Client: The site on this heavy-metal-associated domain-containing protein from Micromonosporaceae features an isoleucine on a helix. How does my nanobody meet it?

The target is: MHEAVTYHLIVSGLSGVLDAVSVNDTLQGLPGVHHAHTSARTGRCVVDADPTTCDPQQLATALTIAGYPTEVEHP

The starting nanobody is: QVQLVESGGGLVQPGGSLRLSCAASGITSRIYLAGWYRQAPGKQRELVARSPSAGIIEYADSVKGRFTISRDNDKSTVYLQMNSLKPEDTAVYYCNIISLILPTITPEESWGQGTQVTVSS

The predicted pose of the binder on its target:
């Protein structure tokens, strides 16, 4: 049984709530992503995911290709 | 494997219009980034229009207001409407698509073979 983990991403290029919804929809269409929440104001994105199926850099790359430049948030 | 079929090129007089189409097959995910590039003889390939699945559509300055990129995600097809064509638009036009290989979430870039557009009196 694989445990879910939480990934943190920083998303650029958000102009409003519709962009945040688009980011969530993009991520939730990828294998291993269970849920995503994105703040349109801060660009912070929290993703609940299966770490054996996807890693945070893959998610950041997918968002960047989709039109939202994204980086993995490091401590 | 992704295959791209381009159509709509040809010979047209200055001021005329053409509509290019690029149909993608073999995509296992949606199209994440679609674009049109062109290359004239003796020049480097240049971006004409780029449409991410979300976000801002980008055009080369030389085509703004004359060309429009659009897409039909359900048919995995990308279009370029070219109006007010000029002789300097003469080039081979290439479709470019980036999709993801699932489940590995791996970017896959694909290019068409190109379609000739010639604008000449």
């Amino acid at each position: 049984m694989h445990e879910a983990v939480t990934y943190h991403l920083i998303v650029s290029g958000l102009s409003g709530v519709l962009d945040a919804v688009s980011v969530n929809d993009t991520l939730q269409g990828l294998p291993g992503v269970h849920h995503a929440h994105t703040s349109a104001r801060t660009g912070r994105c929290v993703v609940d995911a299966d770490p054996t199926t996807c890693d945070p850099q893959q998610l950041a790359t997918a968002l960047t290709i989709a039109g939202y430049p994204t980086e993995v948030e490091h401590p | 494997q992704v295959q791209l079929v381009e159509s709509g090129g040809g010979l047209v007089q200055p001021g005329g219009s053409l509509r290019l189409s690029c149909a993608a097959s073999g995509i296992t995910s949606r199209i994440y980034l679609a674009g049109w590039y062109r290359q004239a003889p003796g020049k480097q390939r240049e971006l004409v229009a780029r449409s991410p699945s979300a976000g801002i559509i980008e055009y080369a300055d030389s085509v703004k207001g004359r060309f429009t990129i659009s897409r039909d995600n359900d048919k995995s097809t990308v279009y370029l409407q070219m109006n007010s064509l000029k002789p300097e638009d003469t080039a081979v036009y290439y479709c470019n698509i980036i999709s993801l290989i699932l489940p590995t979430i791996t970017p896959e870039e694909s290019w068409g073979q190109g379609t000739q557009v010639t604008v000449s009196s």

Consultant: That is the target's I65, and the binder's Y32, I98 and P107 rest against it. The binder's CDR2 meets the target's A66, G67 and Y68, while CDR3 also reaches P31 and Q58. Numbering is sequential along each chain, with no antibody scheme. Every structure and verdict here is a computed view of the interface, with no lab measurement behind it. Each step edits the binder and is compared with the best design so far, the template.

Client: Is binding preserved with L100->K, in CDR3?

Consultant: No, it is predicted to drop. The leucine lies at the edge of a nonpolar patch formed by the target's L30, A62 and I65. With lysine, the complex has no reliable pose, perhaps because that patch offers a charge no partner. L100 stays.

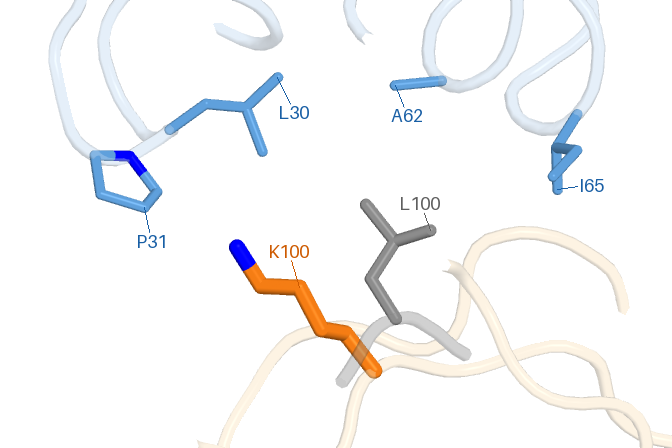
L100->K, overlaid on the earlier pose near the target's L30, P31, A62 and I65, with the old side chain gray, the new one orange and target residues blue. Only one of the repeated predictions is pictured each time, with dashes for its possible hydrogen bonds; the discussion ignores those that don't recur across predictions.

Client: Does S53->N, in CDR2, improve, impair or maintain binding?

Consultant: It likely impairs it. The serine hydrogen-bonds to the backbone of the target's A66 through both its main chain and its hydroxyl. The asparagine variant settles into no clear pose, so the longer side chain may not fit so close to the target. S53 stays.

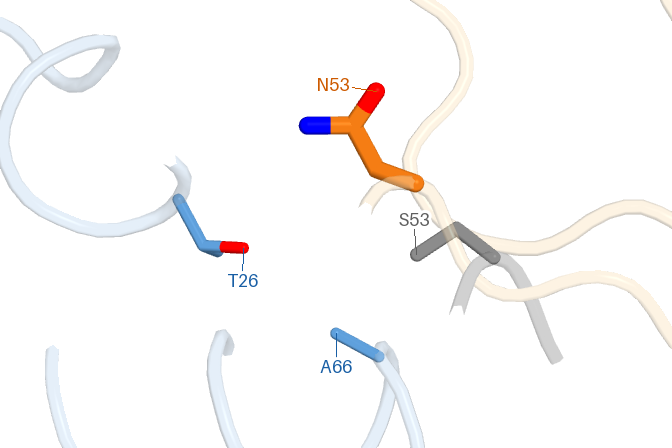
S53->N beside the target's T26 and A66.

Client: What is L33->N, in CDR1, likely to do?

Consultant: Likely enhance binding by a wide margin. The leucine only grazes the target's I65, whereas asparagine hydrogen-bonds to that residue's backbone. A compact polar side chain seems to suit this spot, though the bond may not be the whole reason. N33 joins the template.

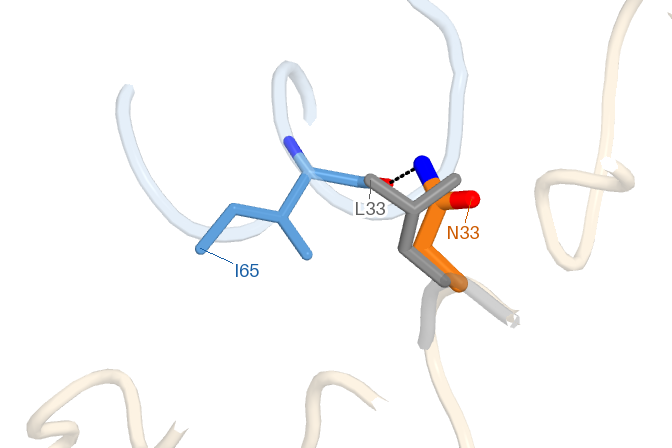
L33->N beside the target's I65.

Client: Would you call T104->H, in CDR3, a gain, a loss or neutral?

Consultant: A predicted loss. Both residues make the same main-chain hydrogen bond to the target's Q58, so the contacts leave the drop unexplained. We keep T104.

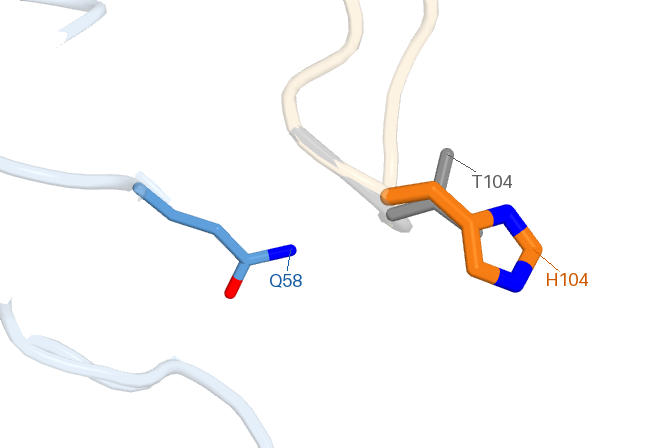
T104->H beside the target's Q58.

Client: Does binding hold up with A54->L, in CDR2?

Consultant: It is predicted to hold and improve. Like alanine, leucine makes a backbone-to-backbone hydrogen bond with the target's A66 and leans on Y68, but it also nestles against A66 itself. The larger side chain probably covers more nonpolar surface without disturbing the bond. L54 is carried forward.

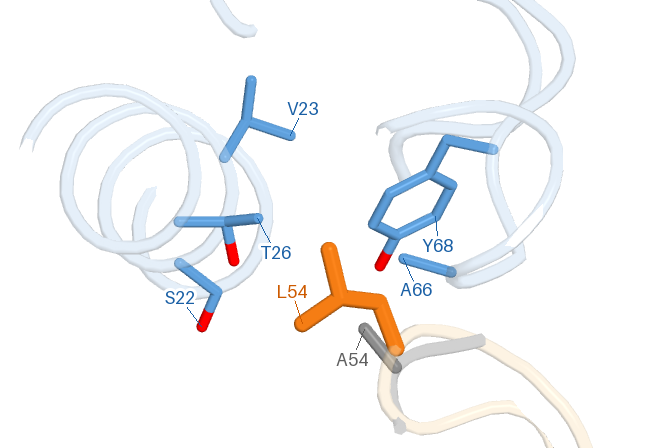
A54->L among the target's S22, V23, T26, A66 and Y68.

Client: What is your estimate for P52->T, in the same loop?

Consultant: It likely impairs binding. Proline sits against the target's G67. Threonine keeps that contact, touches A66 and hydrogen-bonds to its backbone, and the binder's I56 also reaches G67. However, the binder's S53 loses its main-chain bond to A66. Proline's rigidity may shape the loop in a way the new contacts cannot repay, so it stays.

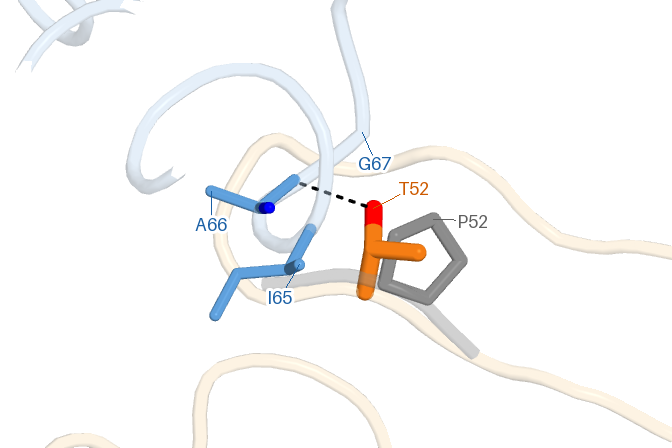
P52->T beside the target's I65, A66 and G67.

Client: What should I expect from Y32->N, in CDR1?

Consultant: Likely stronger binding. The tyrosine lies against the target's I65 and A66, which asparagine merely brushes. In its place, the binder's I31 settles onto T26, I65 and A66. Removing the ring seems to let this neighbor in, outweighing the loss of the main-chain bond from the binder's S53 to A66 and of the contacts from its L102 and P103 to the target's P31. N32 enters the template.

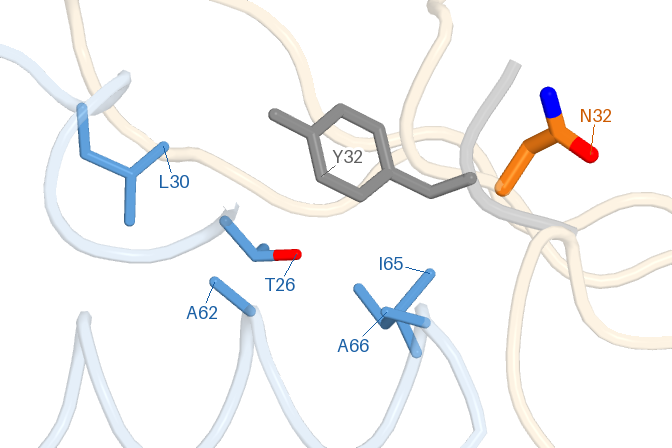
Y32->N near the target's T26, L30, A62, I65 and A66.

Client: How would you label I105->G, in CDR3?

Consultant: A large predicted loss. Isoleucine fits against the target's P31 and Q58, while glycine has only glancing contact with Q58 and T61. The binder's I31 picks up the target's A62, but that apparently cannot replace a side chain here, and glycine may also loosen the loop. The template is unchanged.

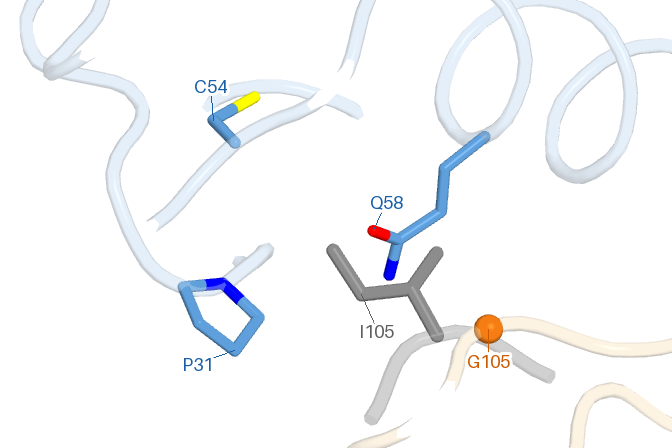
I105->G near the target's P31, C54 and Q58.

Client: Is binding preserved with I105->Y?

Consultant: Preserved and improved, by prediction. Tyrosine retains the target's P31 and Q58, extends to L30, C54 and L59, and hydrogen-bonds to the backbone of P31. The ring plausibly fills a mostly nonpolar recess while its hydroxyl finds a partner.

Elsewhere, the binder's I31 trades the target's T26 for A62, its L54 takes up T26, and its L100 closes onto I65. The binder's T104 gives up its bond to Q58. Y105 is adopted.

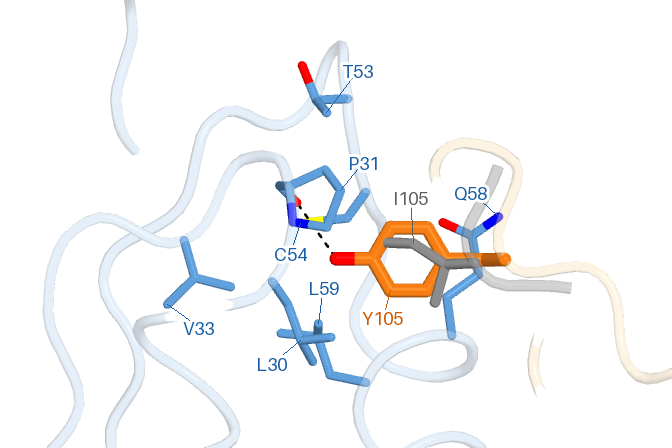
I105->Y among the target's L30, P31, V33, T53, C54, Q58 and L59.

Client: Would Y105->L improve, impair or maintain binding?

Consultant: Likely impair it. Leucine still reaches the target's L30, C54 and Q58, but loses L59, P31 and the hydrogen bond. The binder's T104 regains its bond to Q58, while its L102 leaves the target's L30 and P31 and its I31 leaves A62. Being hydrophobic appears insufficient here, and Y105 remains.

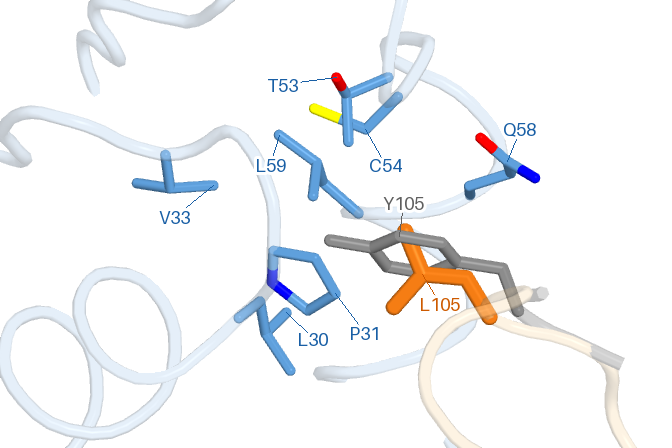
Y105->L among the target's L30, P31, V33, T53, C54, Q58 and L59.

Client: What is G55->W, in CDR2, likely to do?

Consultant: Likely diminish binding. Glycine skims the target's A66, G67 and Y68, whereas tryptophan only grazes S22. The binder's I56 moves onto G67 and Y68, but its L54 loses T26 and A66, including the backbone bond. The bulk seems to push the loop out of position, so G55 stays.

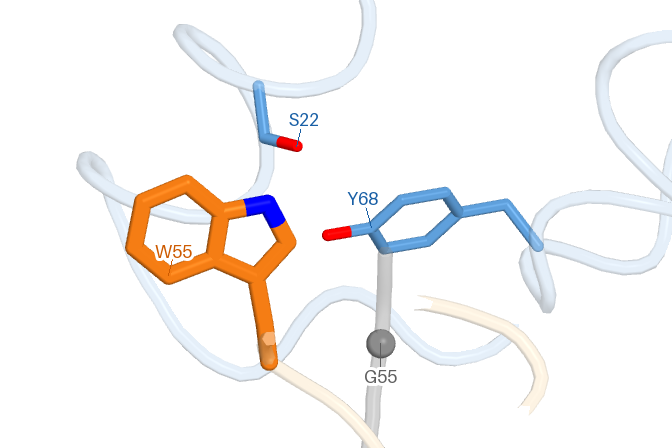
G55->W near the target's S22 and Y68, with the earlier binder overlaid on the new pose.

Client: Is T104->S a gain, a loss or neutral?

Consultant: Neutral, as predicted. In this template the threonine has only a faint contact with the target's Q58, and serine behaves alike. The methyl group seems to contribute little. With no clear advantage, the template keeps T104.

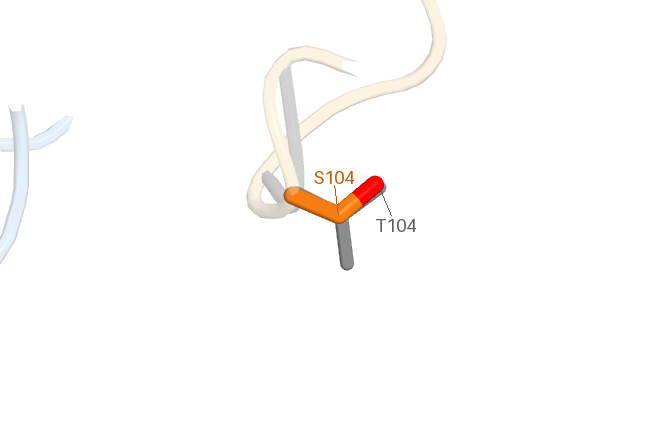
T104->S, with no target residue close enough to draw.

Client: Does N32->P preserve binding?

Consultant: No, the prediction is weaker. Both residues just brush the target's I65 and A66, but the binder's I31 comes away from A62, I65 and A66. Its S53 recovers hydrogen bonds to A66, apparently too little to compensate. Proline's constrained backbone may misplace I31, and we keep N32.

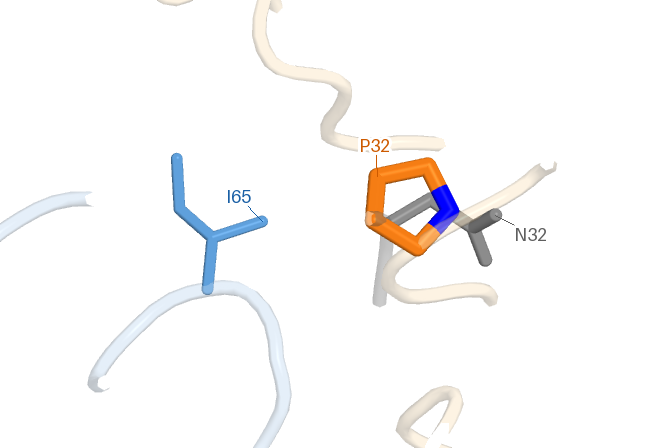
N32->P beside the target's I65.

Client: How do you estimate I31->Y, in CDR1?

Consultant: It likely impairs binding. Isoleucine fits among the target's L30, A62, I65 and A66. Tyrosine keeps only L30 from that group and turns toward T26, and the binder's N33 no longer rests on I65. The ring is probably the wrong shape for this hollow, so I31 stays.

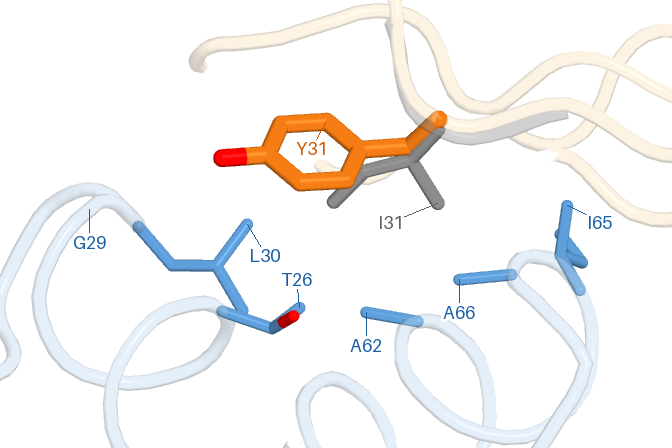
I31->Y among the target's T26, G29, L30, A62, I65 and A66.

Client: What would N33->I do?

Consultant: Likely diminish binding. Asparagine both rests on the target's I65 and hydrogen-bonds to its backbone. Isoleucine hardly reaches it, and the binder's I31 loses the target's A62. As with the original leucine, a bulky nonpolar group seems poorly suited beside this backbone. N33 stays.

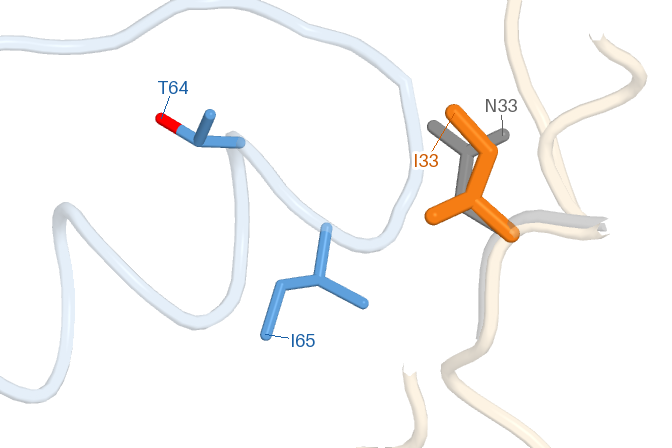
N33->I beside the target's T64 and I65.

Client: And your label for N33->T?

Consultant: Predicted neutral. Threonine makes only light contact with the target's I65 and lacks asparagine's hydrogen bond, yet fares about as well. That suggests the bond is dispensable, and that being small and polar is what separates these residues from leucine and isoleucine. The template retains N33.

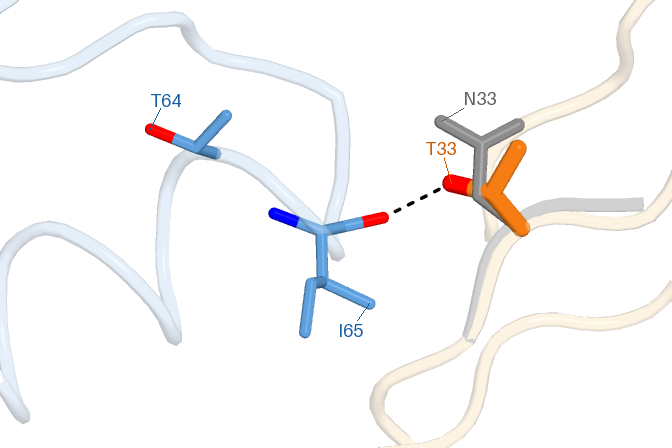
N33->T beside the target's T64 and I65.

Client: Is binding preserved with N32->G?

Consultant: No, it is expected to fall. Glycine skims the target's I65 and A66 just as asparagine does, and the binder's S53 regains its main-chain bond to A66. But the binder's I31 loses A62 and I65, and its N33 eases off I65. Together with the proline result, this suggests that position 32 works by positioning its neighbors. N32 remains.

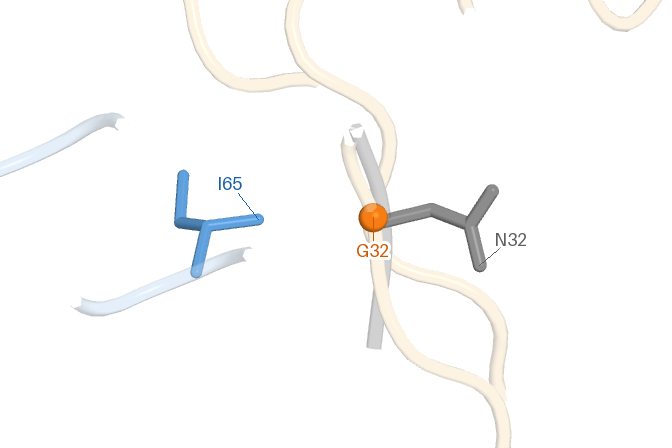
N32->G beside the target's I65.

Client: Does G55->F improve, impair or maintain binding?

Consultant: It likely impairs it. Phenylalanine gives up glycine's light touch on the target's A66, G67 and Y68 and finds no lasting contact of its own. As with tryptophan, the binder's I56 reaches G67 and Y68 while its L54 loses T26 and the backbone bond to A66. Its I31 also shifts from A62 to T26. The loop may need glycine's small size or backbone freedom, so G55 stays.

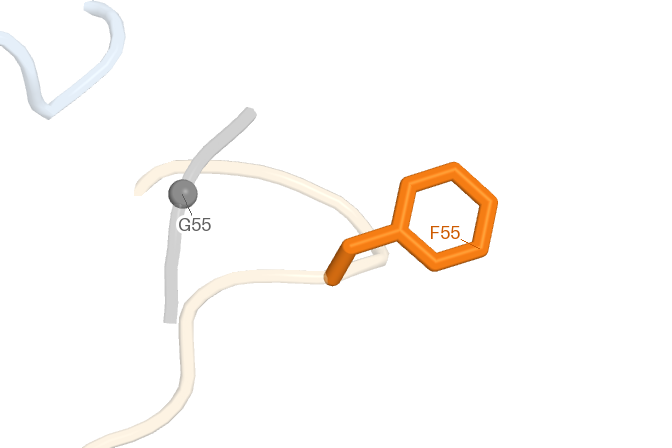
G55->F, with the earlier binder overlaid on the new pose and no target residue close enough to draw.

Client: What is Y105->M likely to do?

Consultant: Likely weaken binding. Methionine covers the target's L30, P31, C54 and Q58, but misses L59 and the hydrogen bond to P31. The binder's L102 and P103 also let go of P31, while its I31 moves from A62 to T26 and its T104 bonds to Q58 again. A flexible chain seems a poor substitute for the ring and hydroxyl, and Y105 stays.

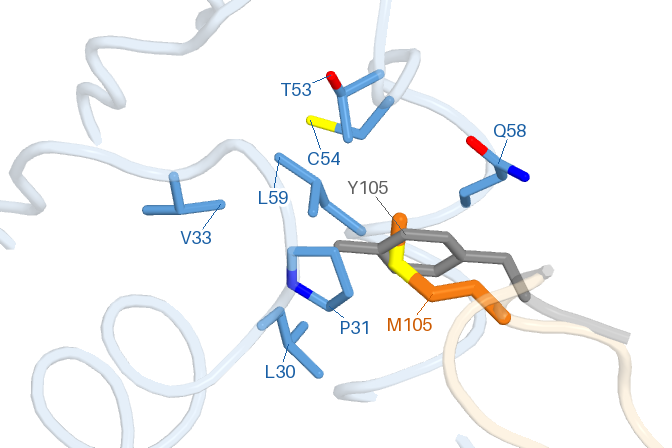
Y105->M among the target's L30, P31, V33, T53, C54, Q58 and L59.

Client: Which design comes out best overall?

Consultant: The template carrying Y32->N, L33->N, A54->L and I105->Y. It is predicted to bind far better than the starting nanobody, with a confidently modelled interface.

Its sequence is: QVQLVESGGGLVQPGGSLRLSCAASGITSRINNAGWYRQAPGKQRELVARSPSLGIIEYADSVKGRFTISRDNDKSTVYLQMNSLKPEDTAVYYCNIISLILPTYTPEESWGQGTQVTVSS

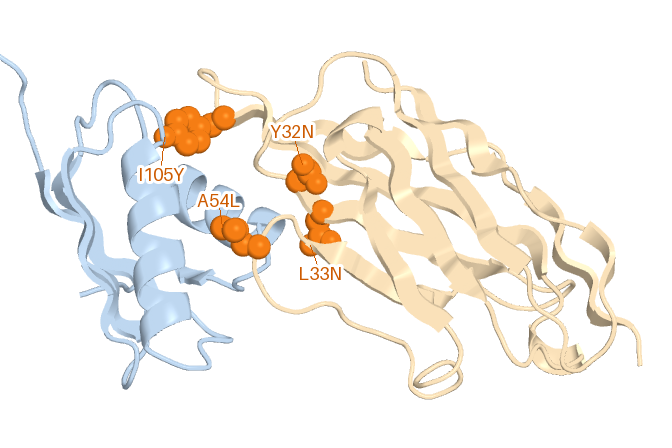
The whole final complex, with the target pale blue, the binder pale orange and the side chains that differ from the start as orange spheres.

Client: So what does this target want from a binder?

Consultant: The predictions favor nonpolar cover around the target's I65, supported by hydrogen bonds to the target's backbone. The binder's I31, I98 and L100 supply that cover, with a branched aliphatic side chain preferred over tyrosine at 31. Binder position 33 suits a small polar residue, asparagine or threonine, and asparagine at 32 seems to place its neighbors well.

In CDR2, the predictions favor leucine at 54, against the target's T26, A66 and Y68 and bonded to the backbone of A66, with P52, S53 and G55 left intact. In CDR3, they favor tyrosine at 105, filling the space among the target's L30, P31, C54, Q58 and L59 and bonding to the backbone of P31, with the binder's L102 and P103 alongside. Position 104 accepts threonine or serine.

On the binder, they argue against lysine at 100, histidine at 104, threonine at 52, asparagine at 53 and large aromatics at 55. They also disfavor tyrosine, proline or glycine at 32, bulky aliphatics at 33, and trading the tyrosine at 105 for a nonaromatic residue, especially glycine.